# Substitutions in a minibinder against an Agaricales DUF6593 protein

The starting design was an 80-residue minibinder, modelled with its third and fourth helices and the loop between them against strands and loops of a DUF6593 domain-containing protein from Agaricales. All structures, and all verdicts on whether binding rose, fell or held, came from computation rather than measurement.

Target sequence: MYRFNNPFDGWKSDRQQTPSIYGALPYPGGSPNASSSTLSSFTFTAFNPNIMNCTIMGPDSTPHMYIVTDPAMPTYTLFKNANNQNIALIEWQQHPLVEVRGKLVKQEIRQWLSLSSDRKSRRMRVSGTSYSWSPYGETINVGPLLSPSYSKRSTRRISRGRESIILELSSHAVQSDLHDISIVATFLLQCGRNID

Starting binder: SPAEELKKIFDNNKELKEKLKYKPVIRKNKDGEEYDSLKARPTKPISKEEFKRKIFKSLKDPSLEFIDLLQEVIKDLFKN

On the binder's third helix, Lys52 formed a salt bridge with target Asp70, Arg53 rested on target Ala72, and Phe56 lay against target Met73 and Tyr76. In the loop, Asp61 sat near target Glu91, while Pro62 touched target Tyr76 and hydrogen-bonded through the backbone to target Lys106. On the fourth helix, Leu64 nestled among target Ile87, Ala88, Glu99 and Arg101, and Ile67 met target Leu78. Binder Asp68 paired with target Arg101 and, like binder Gln71, hydrogen-bonded to target Asn86.

1. The first step, Phe56 to Asn, gave a gain in predicted affinity. The ring had covered target Met73 and Tyr76; the smaller amide kept Met73 and hydrogen-bonded to target Thr75. Binder Lys52 also reached target Met73, and binder Leu64 reached target Asn86, so shedding bulk may have let the helices settle closer. Asn56 was carried forward.

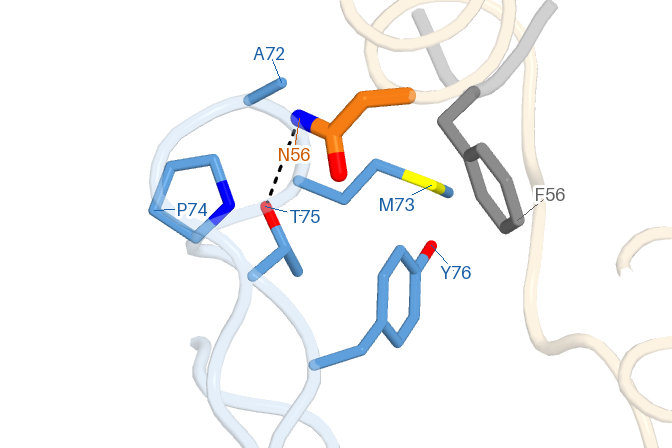
Phe56 to Asn beside target Met73, Thr75 and Tyr76, with the old side chain gray, the new one orange and target residues blue. Each close-up shows one of several predicted models, with close polar atoms joined by dashes; some don't hold up in repeat predictions, and the text doesn't count them.

2. With Ile67 to Glu, the binder was predicted to bind far worse than the best design so far. Isoleucine had rested against target Leu78, and the variant could not be placed reliably on the target. A carboxylate is costly to bury against a leucine, which probably contributed.

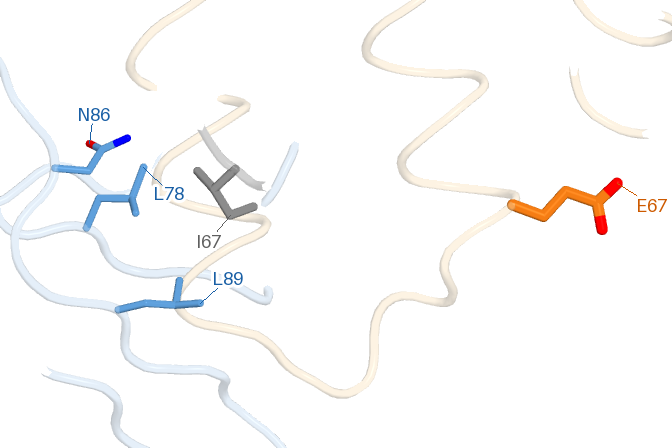
Ile67 to Glu, overlaid on the earlier pose, near target Leu78, Asn86 and Leu89.

3. Leu64 to Ala was a strongly affinity-reducing substitution in the modelled complex. The leucine had filled a site lined by target Asn86 through Leu89, Glu99 and Arg101, with a backbone hydrogen bond to Glu99. No dependable binding mode remained, presumably because a methyl group left too much of that site empty.

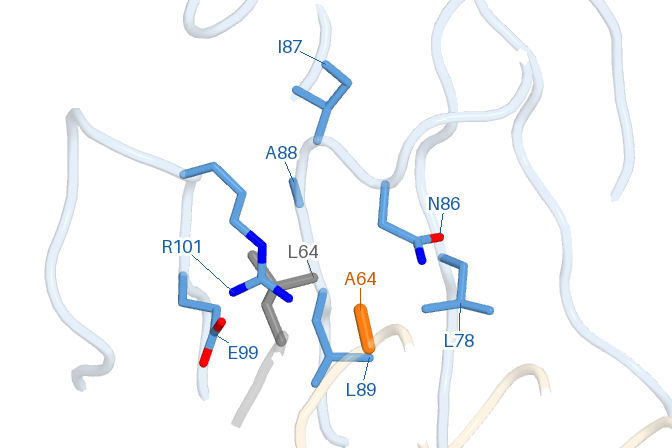
Leu64 to Ala among target Ile87, Ala88, Leu89, Glu99 and Arg101.

4. For Asn29 to Asp together with Asp61 to Asn, computed binding improved on the best design so far. Position 29, on the binder's first strand, made no lasting target contact either way. Asp61 had held a negative charge near target Glu91; the neutral asparagine made a backbone hydrogen bond to that residue and remained bonded to target Lys106. Relief of repulsion was the likelier explanation, though this step did not separate the substitutions. Both were kept.

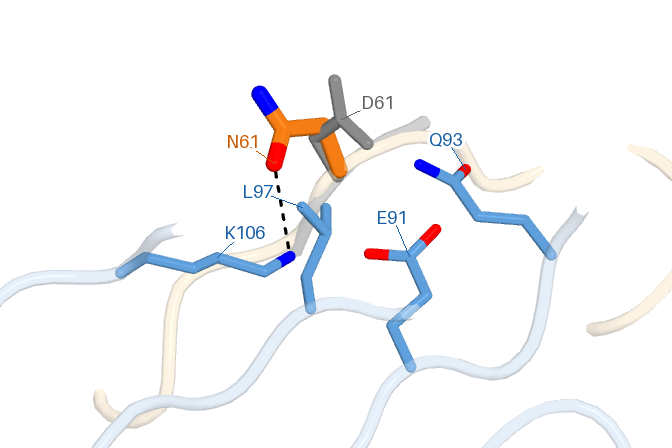
Asp61 to Asn near target Glu91 and Lys106.

5. Ile67 to Ser brought a large loss in predicted affinity. By now the isoleucine touched both Leu78 and Leu89 of the target, and with serine the model found no convincing pose. Since a neutral polar residue fared as badly as glutamate, the common cause seemed to be lost hydrophobic packing.

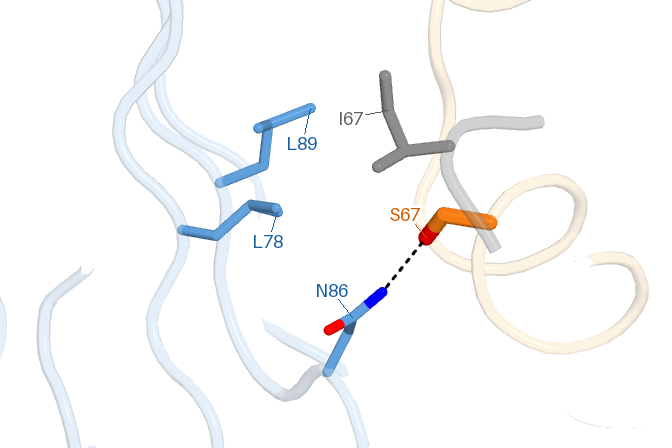
Ile67 to Ser near target Leu78, Asn86 and Leu89.

6. As for Asn56 to Asp, the binder was expected to end up binding much worse. Asparagine had touched target Met73 and hydrogen-bonded to Thr75, including its backbone, whereas aspartate held no lasting contact. Bonds from binder Asn61 to target Glu91 and binder Gln71 to target Lys80 also disappeared. The side chains are nearly the same shape, so the charge, which is costly to strip of water, was the likely problem.

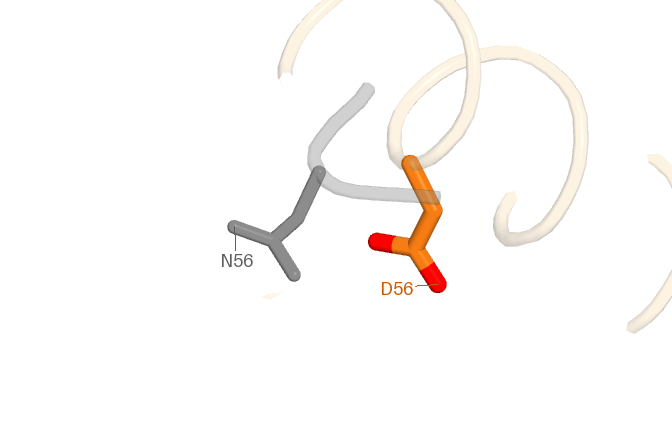
Asn56 to Asp, with the old binder overlaid on the new pose and no target residue near enough to show.

7. Glu65 to Ser, on the fourth helix, was computed to enhance affinity. Both residues only grazed target Arg101. Elsewhere, binder Leu70 came against target Met73, while binder Asn56 lost its bond to the backbone of target Thr75. These shifts did not clearly explain the gain. Ser65 was carried forward.

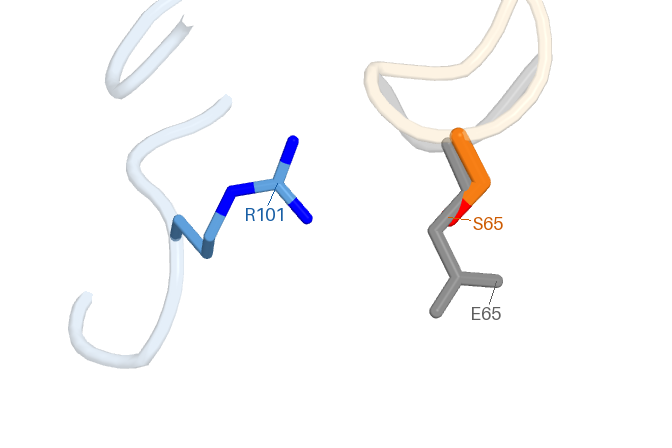
Glu65 to Ser beside target Arg101.

8. When Asp76 to Glu was examined, predicted binding fell below the best design so far. Neither residue at this fourth-helix position engaged the target persistently, but binder Ile67 lost touch with target Leu89. The effect was probably indirect, by a route the contacts did not reveal.

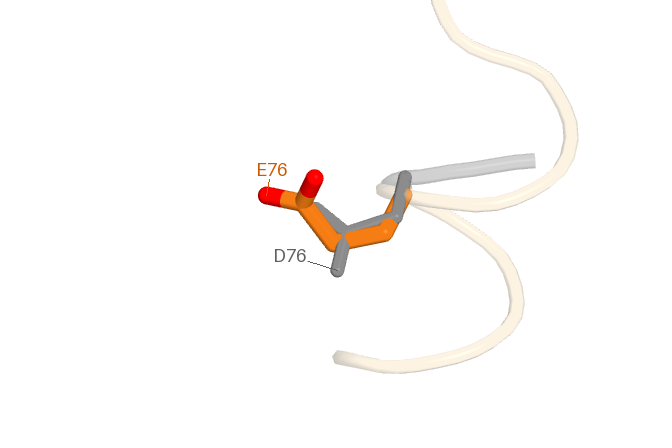
Binder Asp76 to Glu, with no target residue near enough to show.

9. Combining Arg53 to His, Asp68 to Glu and Gln71 to Ala produced a large drop in predicted affinity. Arg53 had rested on target Ala72, Asp68 had bonded to target Asn86 and Arg101, and Gln71 to target Lys80 and Asn86. The variant had no trustworthy pose. Alanine cannot make glutamine's side-chain bonds, and a longer acid may misplace its carboxylate, but no single substitution could be blamed.

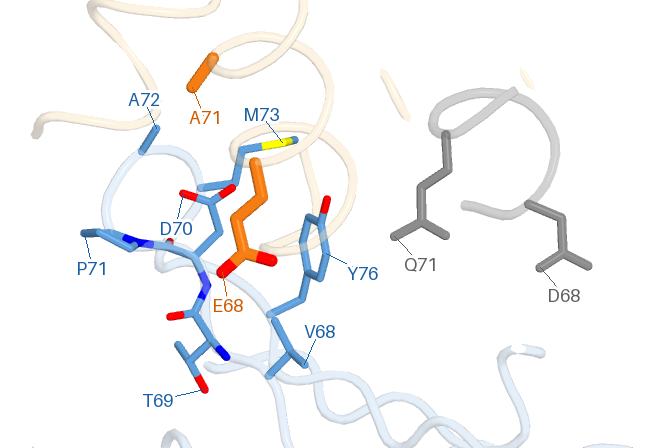
Asp68 to Glu and Gln71 to Ala, overlaid on the earlier pose, with target residues including Asp70, Ala72, Met73 and Tyr76.

10. Leu64 to His left the binder binding far worse in the prediction. Leucine's snug fit between target Ile87, Ala88, Leu89 and their neighbours gave way to an uncertain placement of the whole binder. Histidine supplies volume, but its flat, polar ring was probably a poor match for a site that accommodated a branched aliphatic chain.

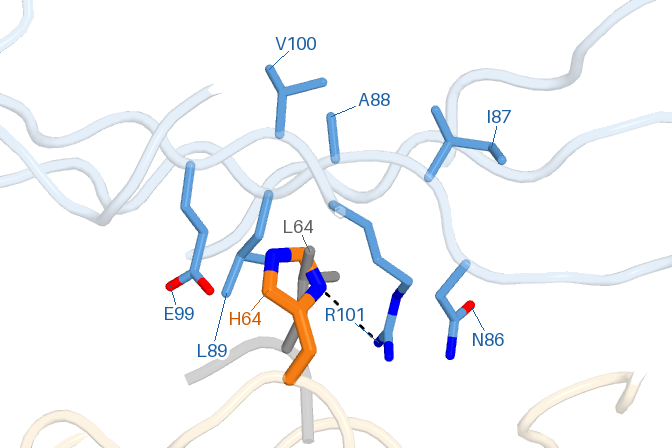
Leu64 to His among target Ile87, Ala88, Leu89, Glu99 and Arg101.

11. Lys52 to Glu with Asn56 to Ser sharply reduced modelled affinity. Lysine had paired with target Asp70 and lain along target Ala72 and Met73; glutamate merely brushed Met73. Ser56 kept target Met73 but lacked the bond to Thr75. Binder Leu70 also left target Met73, and binder Gln71 lost target Lys80. Reversing a charge beside an aspartate was the obvious suspect, although the pair alone could not establish that.

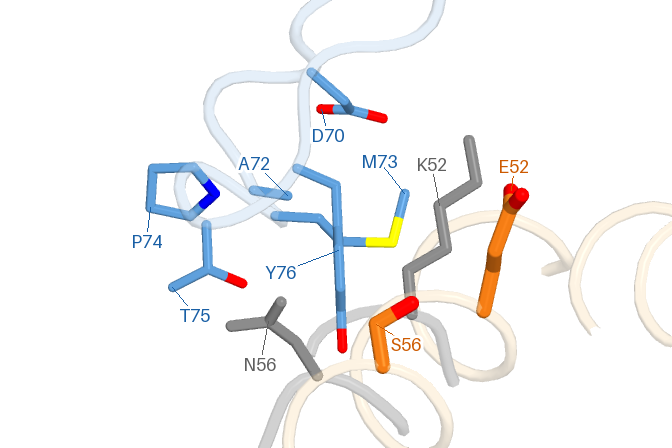
Lys52 to Glu and Asn56 to Ser near target Asp70, Ala72, Met73 and Thr75.

12. For Leu64 to Phe with Gln71 to Asn, computed binding fell far short of the best design so far. Phenylalanine touched the same target residues as leucine, but the backbone hydrogen bond to Glu99 was gone. The shorter Asn71 scarcely reached target Lys80 and Asn86, to which glutamine had bonded. The ring may have propped the helix away, the amide may have been too short, or both.

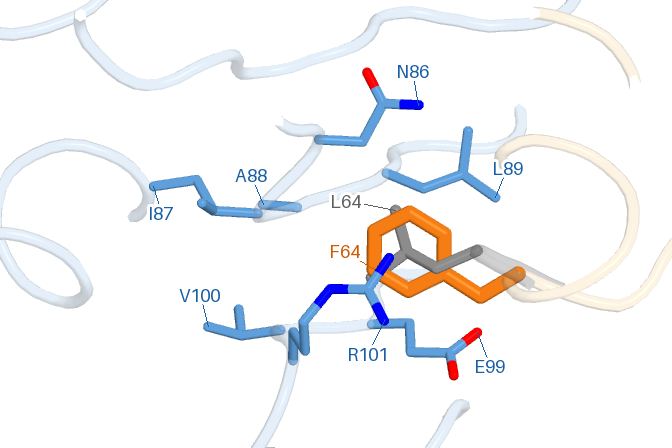
Leu64 to Phe among target Ile87, Ala88, Leu89, Glu99 and Arg101.

13. Asn61 to Asp caused a steep loss of predicted affinity. Asparagine had made backbone hydrogen bonds with target Glu91 and Lys106, and the variant could not be docked with any certainty. This reversal isolated one substitution from step 4 and supported the idea that an acid here was repelled by target Glu91.

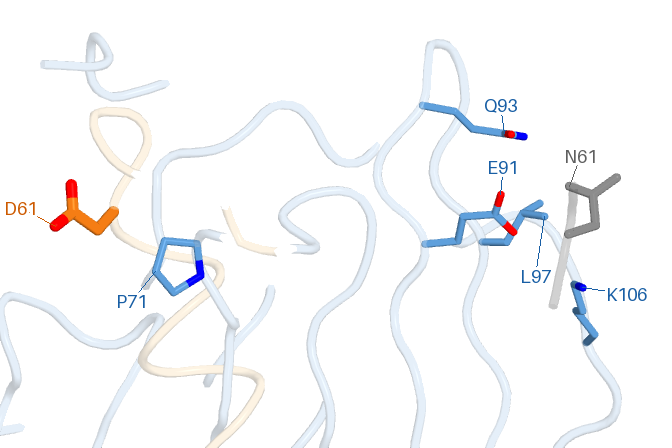
Asn61 to Asp, overlaid on the earlier pose, near target Glu91 and Lys106.

14. With Asn56 to Ser alone, the binder was predicted to bind about as well as before, and Asn56 stayed. Serine retained target Met73 without the hydrogen bond to Thr75, so that bond appeared dispensable. This also pointed to Lys52 to Glu as the main source of the loss in step 11.

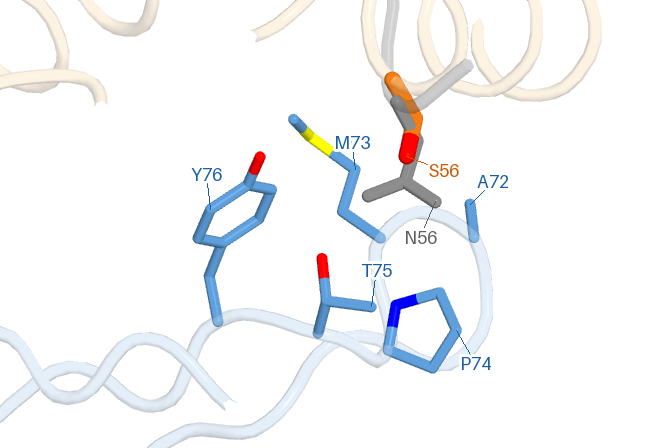
Asn56 to Ser beside target Met73 and Thr75.

15. Asn56 to Tyr was strongly affinity-reducing in the model. Like the original phenylalanine, tyrosine lay on target Met73 and Tyr76 and made no bond to Thr75. Binder Lys52 and Leu70 both lost target Met73. Because serine had managed without that bond, bulk was the better explanation: a ring here seemed to keep its neighbours off the target.

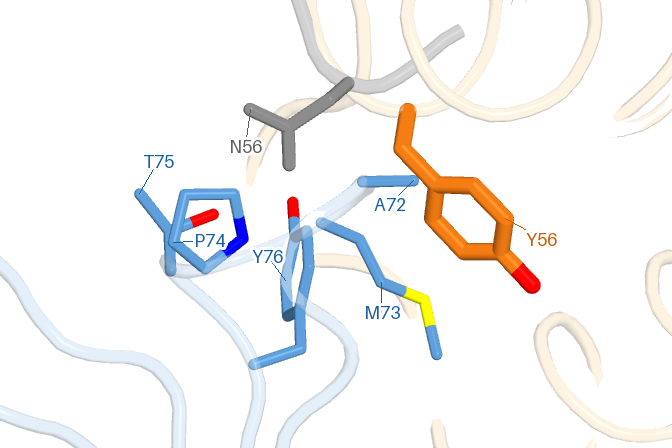
Asn56 to Tyr beside target Met73, Thr75 and Tyr76.

16. For Asp36 to Tyr, Pro42 to Ile and Pro62 to Leu together, predicted binding rose above the best design so far. Positions 36 and 42, on the binder's second strand, had no lasting target contact before or after. Pro62 had offered a backbone bond to target Lys106; leucine kept it, leaned on target Tyr76 and Glu91, and added a backbone bond to Glu91, plausibly through the amide hydrogen that proline lacks. Binder Asn56 regained the backbone of target Thr75, while binder Leu70 left target Met73. Leu62 was the likeliest contributor but was not tested alone. All three were kept.

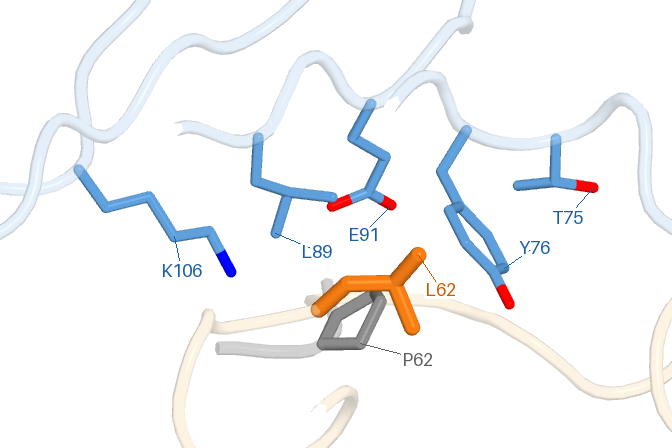
Pro62 to Leu near target Tyr76, Glu91 and Lys106.

The design from step 16 was the best overall, with a confidently modelled interface and far better predicted binding than the start. It carried Asp29, Tyr36, Ile42, Asn56, Asn61, Leu62 and Ser65.

Final binder: SPAEELKKIFDNNKELKEKLKYKPVIRKDKDGEEYYSLKARITKPISKEEFKRKINKSLKNLSLSFIDLLQEVIKDLFKN

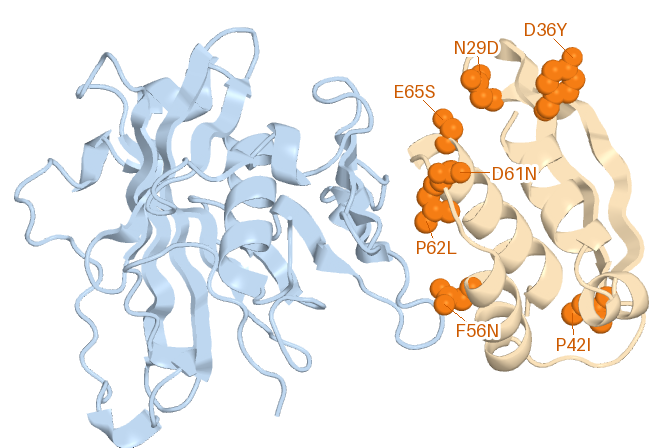
The whole final complex, with the target pale blue, the binder pale orange and side chains that differ from the start as orange spheres.

The predictions favored a binder anchored by aliphatic side chains: Leu64 in the site around target Ile87, Ala88 and Leu89, and Ile67 against target Leu78 and Leu89. Smaller or polar replacements fared badly at both. They favored a small, neutral polar residue at binder position 56, beside target Met73 and Thr75, and disfavored rings or an acid there. In the binder's loop they preferred neutral Asn61 and, less certainly, Leu62, both making backbone bonds with target Glu91 and Lys106. Around this core, the best models kept binder Lys52 opposite target Asp70, and binder Asp68 and Gln71 reaching target Arg101, Asn86 and Lys80, though these were only changed in combinations. Above all, the predictions argued against weakening the hydrophobic anchors or placing negative charge beside target Asp70 or Glu91.